User: The target is arsenate reductase from Lactococcus taiwanensis: MIRVYYNGHLDASTKKIYDWLHLYKIKFEIINEKNITKNIVKKMLSLSDYGFSEILVNKKASTGLNKTIYSKYKIDNLSTEELIQLILVYPSLLRSPIIYDDKKILVGCDRYELRRFLAD

The starting minibinder is: SLSESELPDAIADLKAEVEGEDFDDEAYENAVALIRDLQSSLASLLAAAEAEEGGGERKERLESYRDQVFELASKMLERYREMKAEEAAQ

Predicted structure:
């Protein structure tokens, strides 16, 4: 099952994914900040080639709440479990959108990378 | 979602979970749920207060609640870290 995570704001990247999935009549489920879970974050990490650096908002580019969170917490000093808990408290730390299935993940909306989700 | 009048009681409930003597996994899960509900509610209420003319006093009060929730979340995560370090030391 293909899942699309987004932070609740329908930006251009998220709309591209939705339009692409509808164009190819692909079934998918939506995950948002209200229903993100520990198991979902762990699944995203297991599919990521670069782990947390792939799925988290860039520290140096962060603004607003995320900048405040990164100033308070030195995430490089946190264990994997501690950082997962921080994400569950502050889901805004996750990049948006994220699309994944049982085997692969894409952070963002690169159209050429979306072709990876065409059914076998 | 919480109304503005419900915020003080919800913050008091969160404080009780975070600062209680017996902090366990259940207290942690309850606190996380309260924090996420408070954050979502405050975001909506602050947006509404920004749209109001003369809403500065209400906005300041809501921002104070938001800051309290942020500090309680920090305390909760530190207590969780301590709890897990104790478990690992056994």
């Amino acid at each position: 099952m293909i899942r699309v995570y987004y932070n609740g704001h329908l930006d251009a990247s998220t709309k591209k994914i939705y339009d692409w999935l509808h164009l190819y009549k692909i079934k998918f489920e939506i995950i948002n900040e209200k229903n993100i879970t520990k198991n979902i974050v762990k699944k995203m990490l297991s599919l990521s080639d670069y782990g947390f650096s792939e799925i988290l908002v860039n520290k140096k580019a962060s603004t607003g709440l995320n900048k405040t969170i990164y100033s308070k917490y030195k995430i490089d000093n946190l264990s994997t479990e501690e950082l997962i808990q921080l994400i569950l408290v502050y889901p805004s730390l996750l990049r948006s959108p994220i699309i994944y299935d049982d085997k692969k993940i894409l952070v963002g909306c690169d159209r050429y990378e979306l072709r990876r989700f065409l059914a076998d | 979602s919480l109304s503005e009048s419900e915020l003080p009681d919800a913050i008091a409930d969160l404080k009780a979970e975070v600062e209680g003597e017996d902090f366990d996994d259940e207290a942690y899960e309850n606190a996380v749920a309260l924090i996420r509900d408070l954050q979502s509610s405050l975001a909506s209420l602050l947006a509404a207060a920004e749209a109001e003319e003369g809403g500065g006093e209400r906005k300041e009060r809501l921002e104070s609640y938001r800051d309290q929730v942020f500090e309680l979340a920090s305390k909760m995560l530190e207590r969780y870290r301590e709890m897990k370090a104790e478990e690992a030391a056994q």

How does it sit?

Advisor: All structures and binding outcomes here come from computation, not measurement. On binder helix 2, Tyr28 touches and hydrogen-bonds to target Gln85, Arg36 hydrogen-bonds to the target backbone at Glu33, Ile36 and Leu88, and Gln39 meets target Tyr90. On helix 3, Phe70 rests against target Thr68, Lys72 and Tyr90, and Leu77 against target Tyr73, Gln85 and Val89. Tyr80 also meets target Gln85, while Arg81 forms a salt bridge with target Glu82.

User: The first step makes Phe70Glu, Glu71Trp and Tyr80His in the binder. Phe70 and Tyr80 make those contacts, while Glu71 grazes target Lys72. Is predicted binding stronger or weaker?

Advisor: Much weaker, with no reliable pose. A charge replacing the Phe70 ring may be costly, though the substitutions cannot be separated.

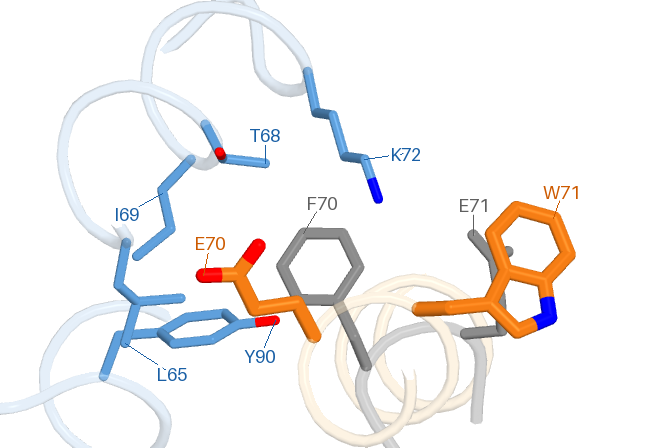
Phe70Glu and Glu71Trp near target Thr68, Lys72 and Tyr90, with old side chains gray, new ones orange and target residues blue. Dashes in these pictures mark polar contacts in a single prediction; some don't hold up in repeat predictions, and the text doesn't count them.

User: Do Phe70His and Glu71Val, at the same spot by target Lys72, weaken predicted binding?

Advisor: Yes, it is weaker. His70 hydrogen-bonds to target Tyr90 but loses the phenylalanine's packing, and Val71 makes no lasting contact. The bond probably cannot replace that nonpolar surface.

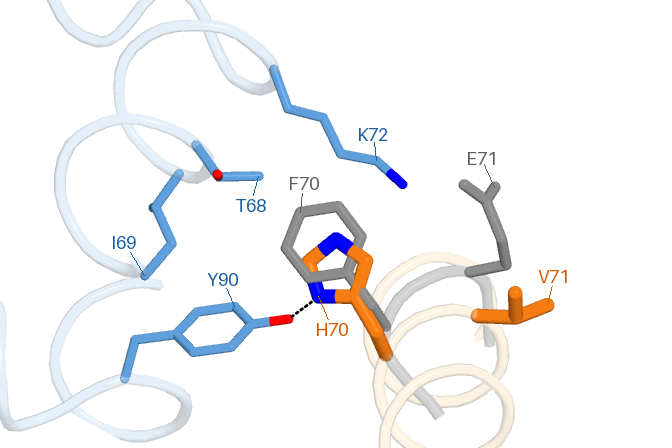
Phe70His and Glu71Val near target Thr68, Lys72 and Tyr90.

User: Evaluate Arg36Met, Gln39Arg and Glu71Asp. The old residues meet the target's backbone, Tyr90 and, marginally, Lys72, respectively.

Advisor: Predicted affinity falls sharply, and the placement becomes uncertain. Methionine cannot donate arginine's hydrogen bonds, which may contribute.

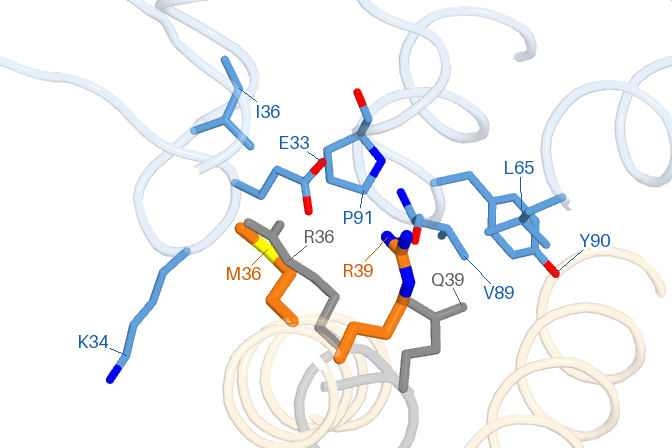
Arg36Met and Gln39Arg near target Glu33, Ile36 and Tyr90.

User: Ile35 brushes target Val89, and Ala73 brushes target Tyr73, Val89 and Tyr90. With Ile35Thr and Ala73Leu, is the model stronger or weaker?

Advisor: Far weaker in predicted binding, without a dependable pose. Leucine may crowd the interface, or threonine may be too polar there.

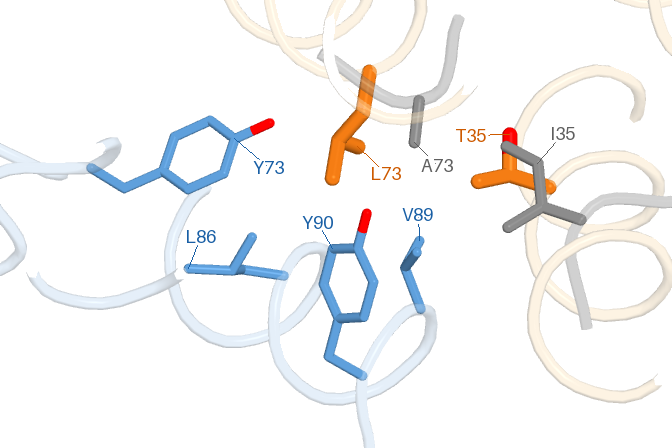
Ala73Leu and Ile35Thr near target Tyr73, Val89 and Tyr90.

User: Tyr28 and Leu77 both touch target Gln85. Would Tyr28His with Leu77Ile be expected to bind more weakly?

Advisor: Yes, much more weakly, and no convincing complex forms. Isoleucine branches nearer the backbone than leucine and may fit poorly, but histidine could also be responsible.

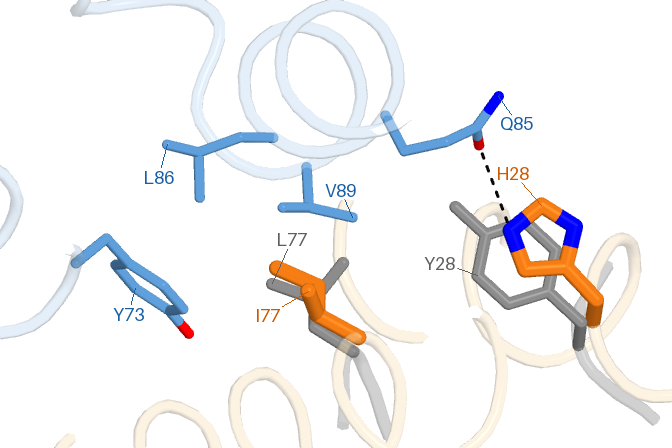
Leu77Ile and Tyr28His near target Tyr73, Gln85 and Val89.

User: Arg36 holds the target backbone, and Ser40 skims target Lys34. How do Arg36Leu and Ser40Asp affect affinity?

Advisor: Computed affinity drops steeply, leaving the pose unresolved. Leucine cannot hydrogen-bond through its side chain, and aspartate near the lysine apparently offers no rescue.

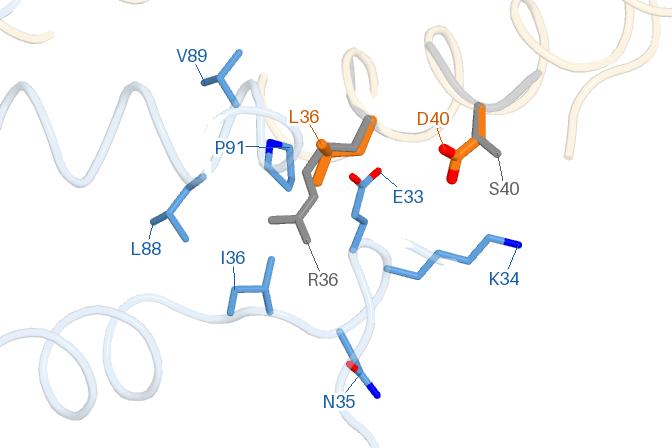
Arg36Leu and Ser40Asp, overlaid on the earlier pose, near target Glu33, Lys34 and Ile36.

User: Arg36Asn, Phe70Leu and Arg81Glu alter the backbone bonds, the ring by target Tyr90 and the salt bridge to target Glu82. Stronger or weaker?

Advisor: Predicted to be far weaker, with no trustworthy placement. Asparagine may be too short, and Glu81 could repel target Glu82.

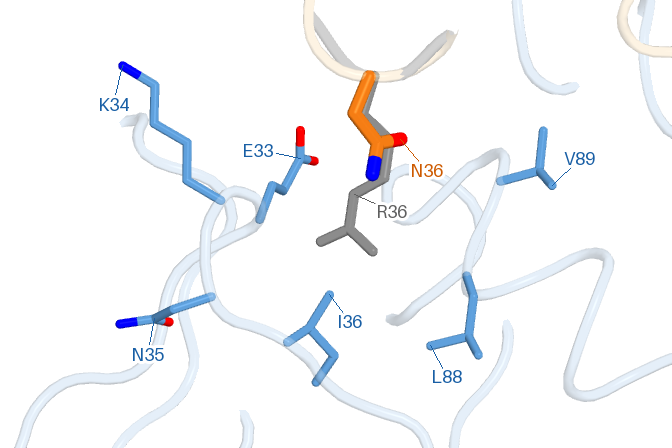
Arg36Asn, overlaid on the earlier pose, near target Glu33, Ile36 and Leu88.

User: Ser40, Phe70 and Leu77 lie by target Lys34, Tyr90 and Val89, respectively. Do Ser40His, Phe70Tyr and Leu77Gln weaken binding?

Advisor: Yes, greatly in the prediction, which finds no settled pose. Adding polar groups at two nonpolar contacts is a plausible cause.

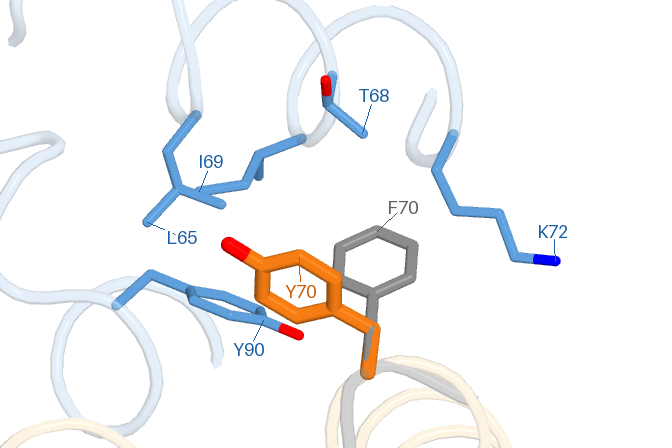
Phe70Tyr, overlaid on the earlier pose, near target Thr68, Lys72 and Tyr90.

User: Evaluate Ala10Ser, Ser64Glu and Arg81Trp. Of the old residues, only Arg81 steadily touches the target, at Glu82.

Advisor: Predicted affinity rises greatly, making this the incumbent, the design that further steps build on. Trp81 lies against target Tyr73, Leu78 and Glu82 and hydrogen-bonds to target Gln85, while Tyr28 loses its hold on that glutamine. Ser10 and Glu64 stay off the interface, so the broad indole is the likeliest cause, though it is not tested alone.

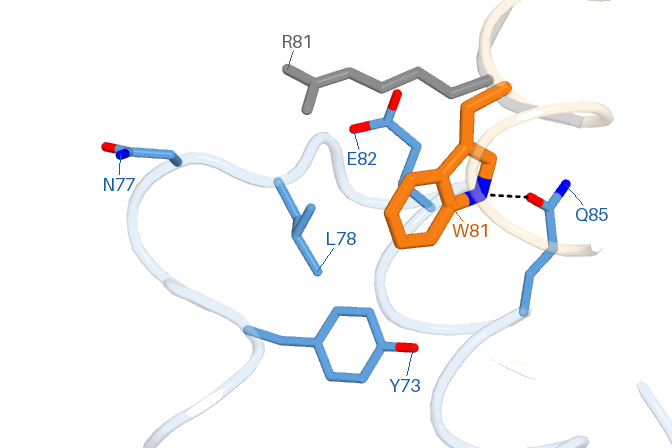
Arg81Trp near target Tyr73, Leu78, Glu82 and Gln85.

User: Tyr28 now only grazes target Gln85, while Tyr80 rests against it. Are Tyr28Phe and Tyr80Ile, together, stronger or weaker?

Advisor: Stronger in predicted binding, and both are kept. Each new side chain contacts target Gln85. Binder Ile35, Leu77 and Lys84 gain contacts with target Val89, Leu86 and Glu81, respectively, while Arg36 and Gln39 lose backbone bonds to target Glu33 and Val89. With Trp81 bonding to the glutamine, the hydroxyl of Tyr28 may be dispensable.

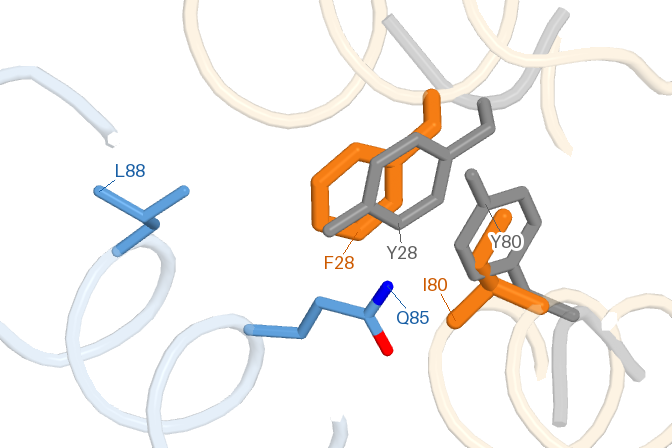
Tyr28Phe and Tyr80Ile near target Gln85 and Leu88.

User: Do Lys15Arg, Lys59Arg and Arg66Ala, at positions without steady target contact, weaken predicted binding?

Advisor: No, it is about equivalent, and the incumbent stays. The new residues also make no lasting contact, which probably explains it.

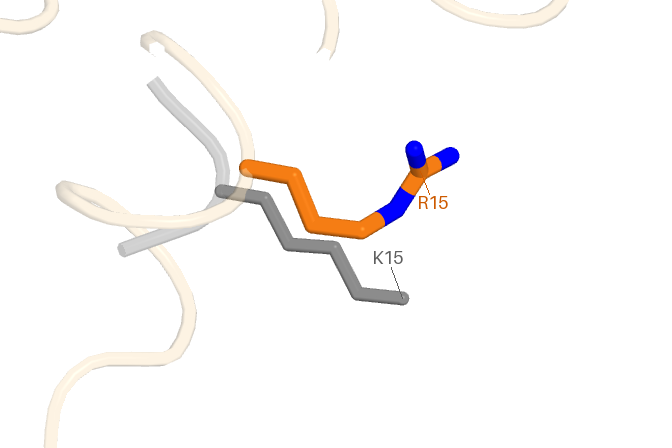
Lys15Arg, with no target residue near enough to draw.

User: Evaluate Ser40Asp, Phe70Trp and Leu77Tyr. Ser40 skims target Lys34, Phe70 meets target Tyr90 and its neighbours, and Leu77 touches target Tyr73, Gln85, Leu86 and Val89.

Advisor: Modelled affinity decreases heavily, with no credible pose. The larger rings may overfill their sites.

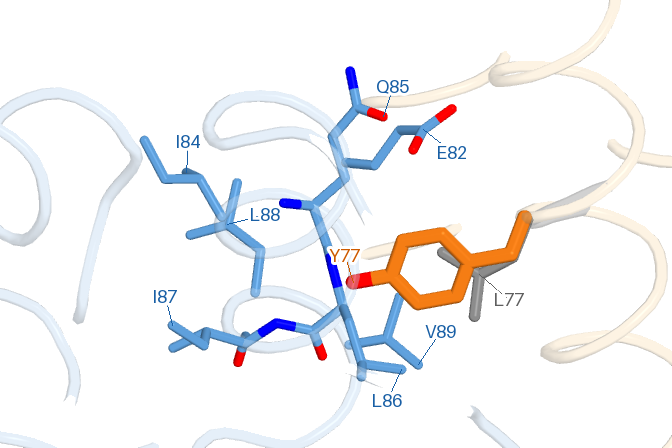
Leu77Tyr, overlaid on the earlier pose, near target Gln85, Leu86 and Val89.

User: Ile35 and Leu77 share target Val89, and Trp81 covers target Tyr73 and Leu78. Would Ile35Trp, Leu77Trp and Trp81Lys be stronger or weaker?

Advisor: Much weaker by prediction, and the docking is uncertain. Two indoles may crowd the valine, while lysine gives up the ring at 81.

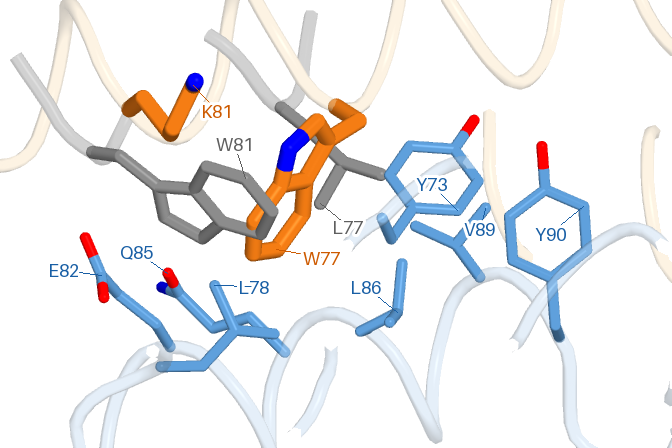
Leu77Trp and Trp81Lys near target Tyr73, Leu78 and Val89.

User: Phe28 touches target Gln85, and Phe70 target Thr68, Lys72 and Tyr90. Do Phe28Leu and Phe70His weaken predicted binding?

Advisor: Yes, by a wide margin. His70 touches and hydrogen-bonds to target Tyr90 alone, Leu28 loses steady contact, and binder Ile80 and Lys84 come off target Gln85 and Glu81. Packing seems to erode at both ends of the interface.

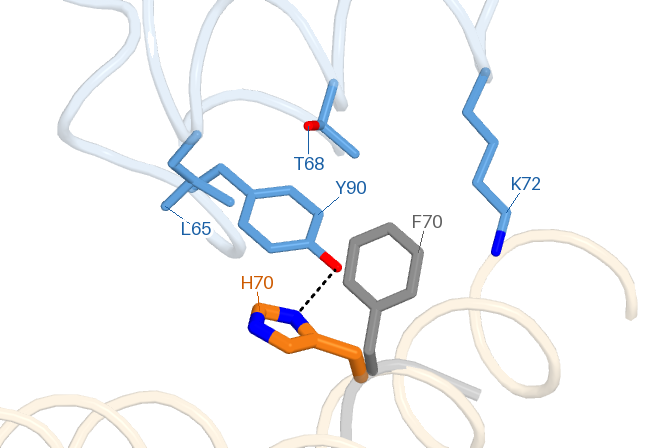
Phe70His near target Thr68, Lys72 and Tyr90.

User: Gln39 rests against target Tyr90, and Ile80 against target Gln85. What do Gln39Asn and Ile80Tyr do to affinity?

Advisor: Predicted affinity increases, giving a new incumbent. Asn39 just grazes target Leu65 and Tyr90, and the restored Tyr80 meets target Gln85. Binder Val32, Arg36 and Phe70 gain contacts with target Val89, Pro91 and Ile69, respectively, while Leu77 and Lys84 leave target Leu86 and Glu81. The shorter residue at 39 may let the helices settle differently, but neither substitution is isolated.

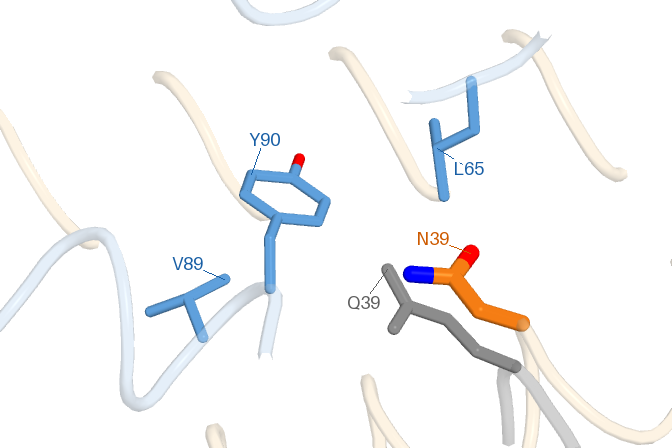
Gln39Asn near target Leu65, Val89 and Tyr90.

User: Arg36 now bonds to the target backbone at Lys34, Ile36 and Leu88 and touches target Pro91, while Ser74 brushes target Lys72 and Tyr73. Are Arg36Asn and Ser74Ile stronger or weaker?

Advisor: Far weaker in predicted binding, with no reliable placement. Asparagine probably lacks the reach, and isoleucine may add crowding.

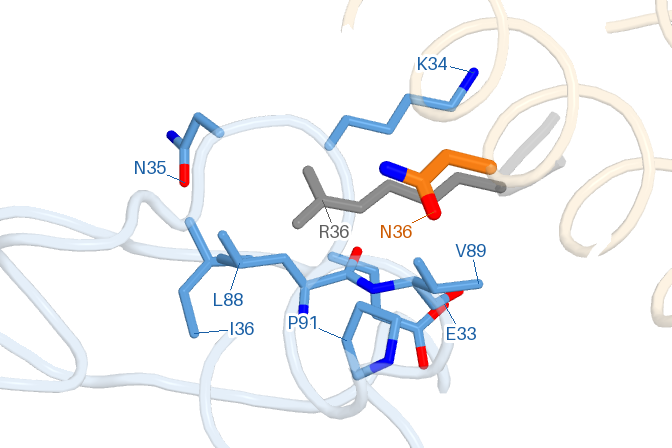
Arg36Asn near target Lys34, Ile36, Leu88 and Pro91.

User: Do Arg36Phe and Trp81Leu, replacing the partners of that backbone and of target Tyr73, Leu78, Glu82 and Gln85, weaken predicted binding?

Advisor: Yes, severely, and the pose is indeterminate. Neither new side chain can donate a hydrogen bond, which may be why.

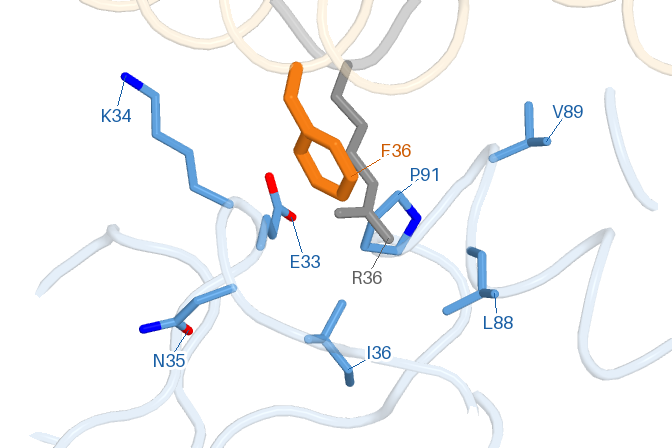
Arg36Phe near target Lys34, Ile36, Leu88 and Pro91.

User: Which design is best overall?

Advisor: The incumbent from step 15, carrying Ala10Ser, Tyr28Phe, Gln39Asn, Ser64Glu and Arg81Trp. Its interface is confidently modelled, and it is predicted to bind far better than the start: SLSESELPDSIADLKAEVEGEDFDDEAFENAVALIRDLNSSLASLLAAAEAEEGGGERKERLEEYRDQVFELASKMLERYWEMKAEEAAQ

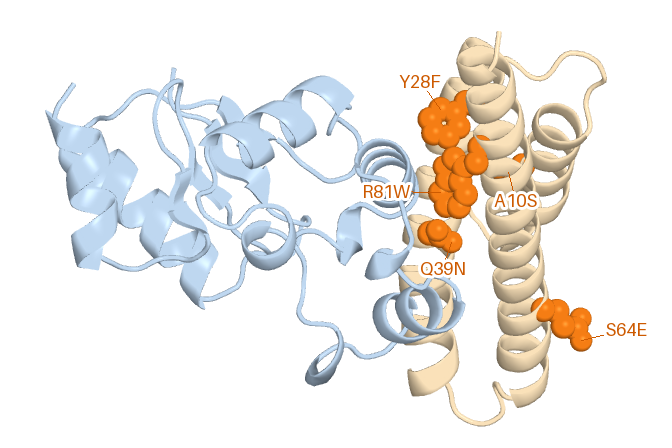
The final complex, with the target pale blue, the binder pale orange and side chains that differ from the start as orange spheres.

User: What does this target want from a binder?

Advisor: The predictions favor a mostly nonpolar face with a few well-placed hydrogen-bond donors. Binder position 36 suits arginine, long enough to reach the target backbone. Position 70 suits phenylalanine, against target Thr68, Ile69, Lys72 and Tyr90. Val32, Ile35 and Leu77 surround target Val89 with medium-sized aliphatic groups. Tryptophan at 81 covers target Tyr73 and Leu78 and bonds to target Gln85, which Phe28 and Tyr80 also contact, although isoleucine is tolerated at 80.

The predictions disfavor replacing Arg36, Phe70 or Leu77, even with similar residues, and giving up Trp81. Extra bulk at 35, 73 or 74 also looks risky. Because every step combines substitutions, these preferences for individual positions remain inferences.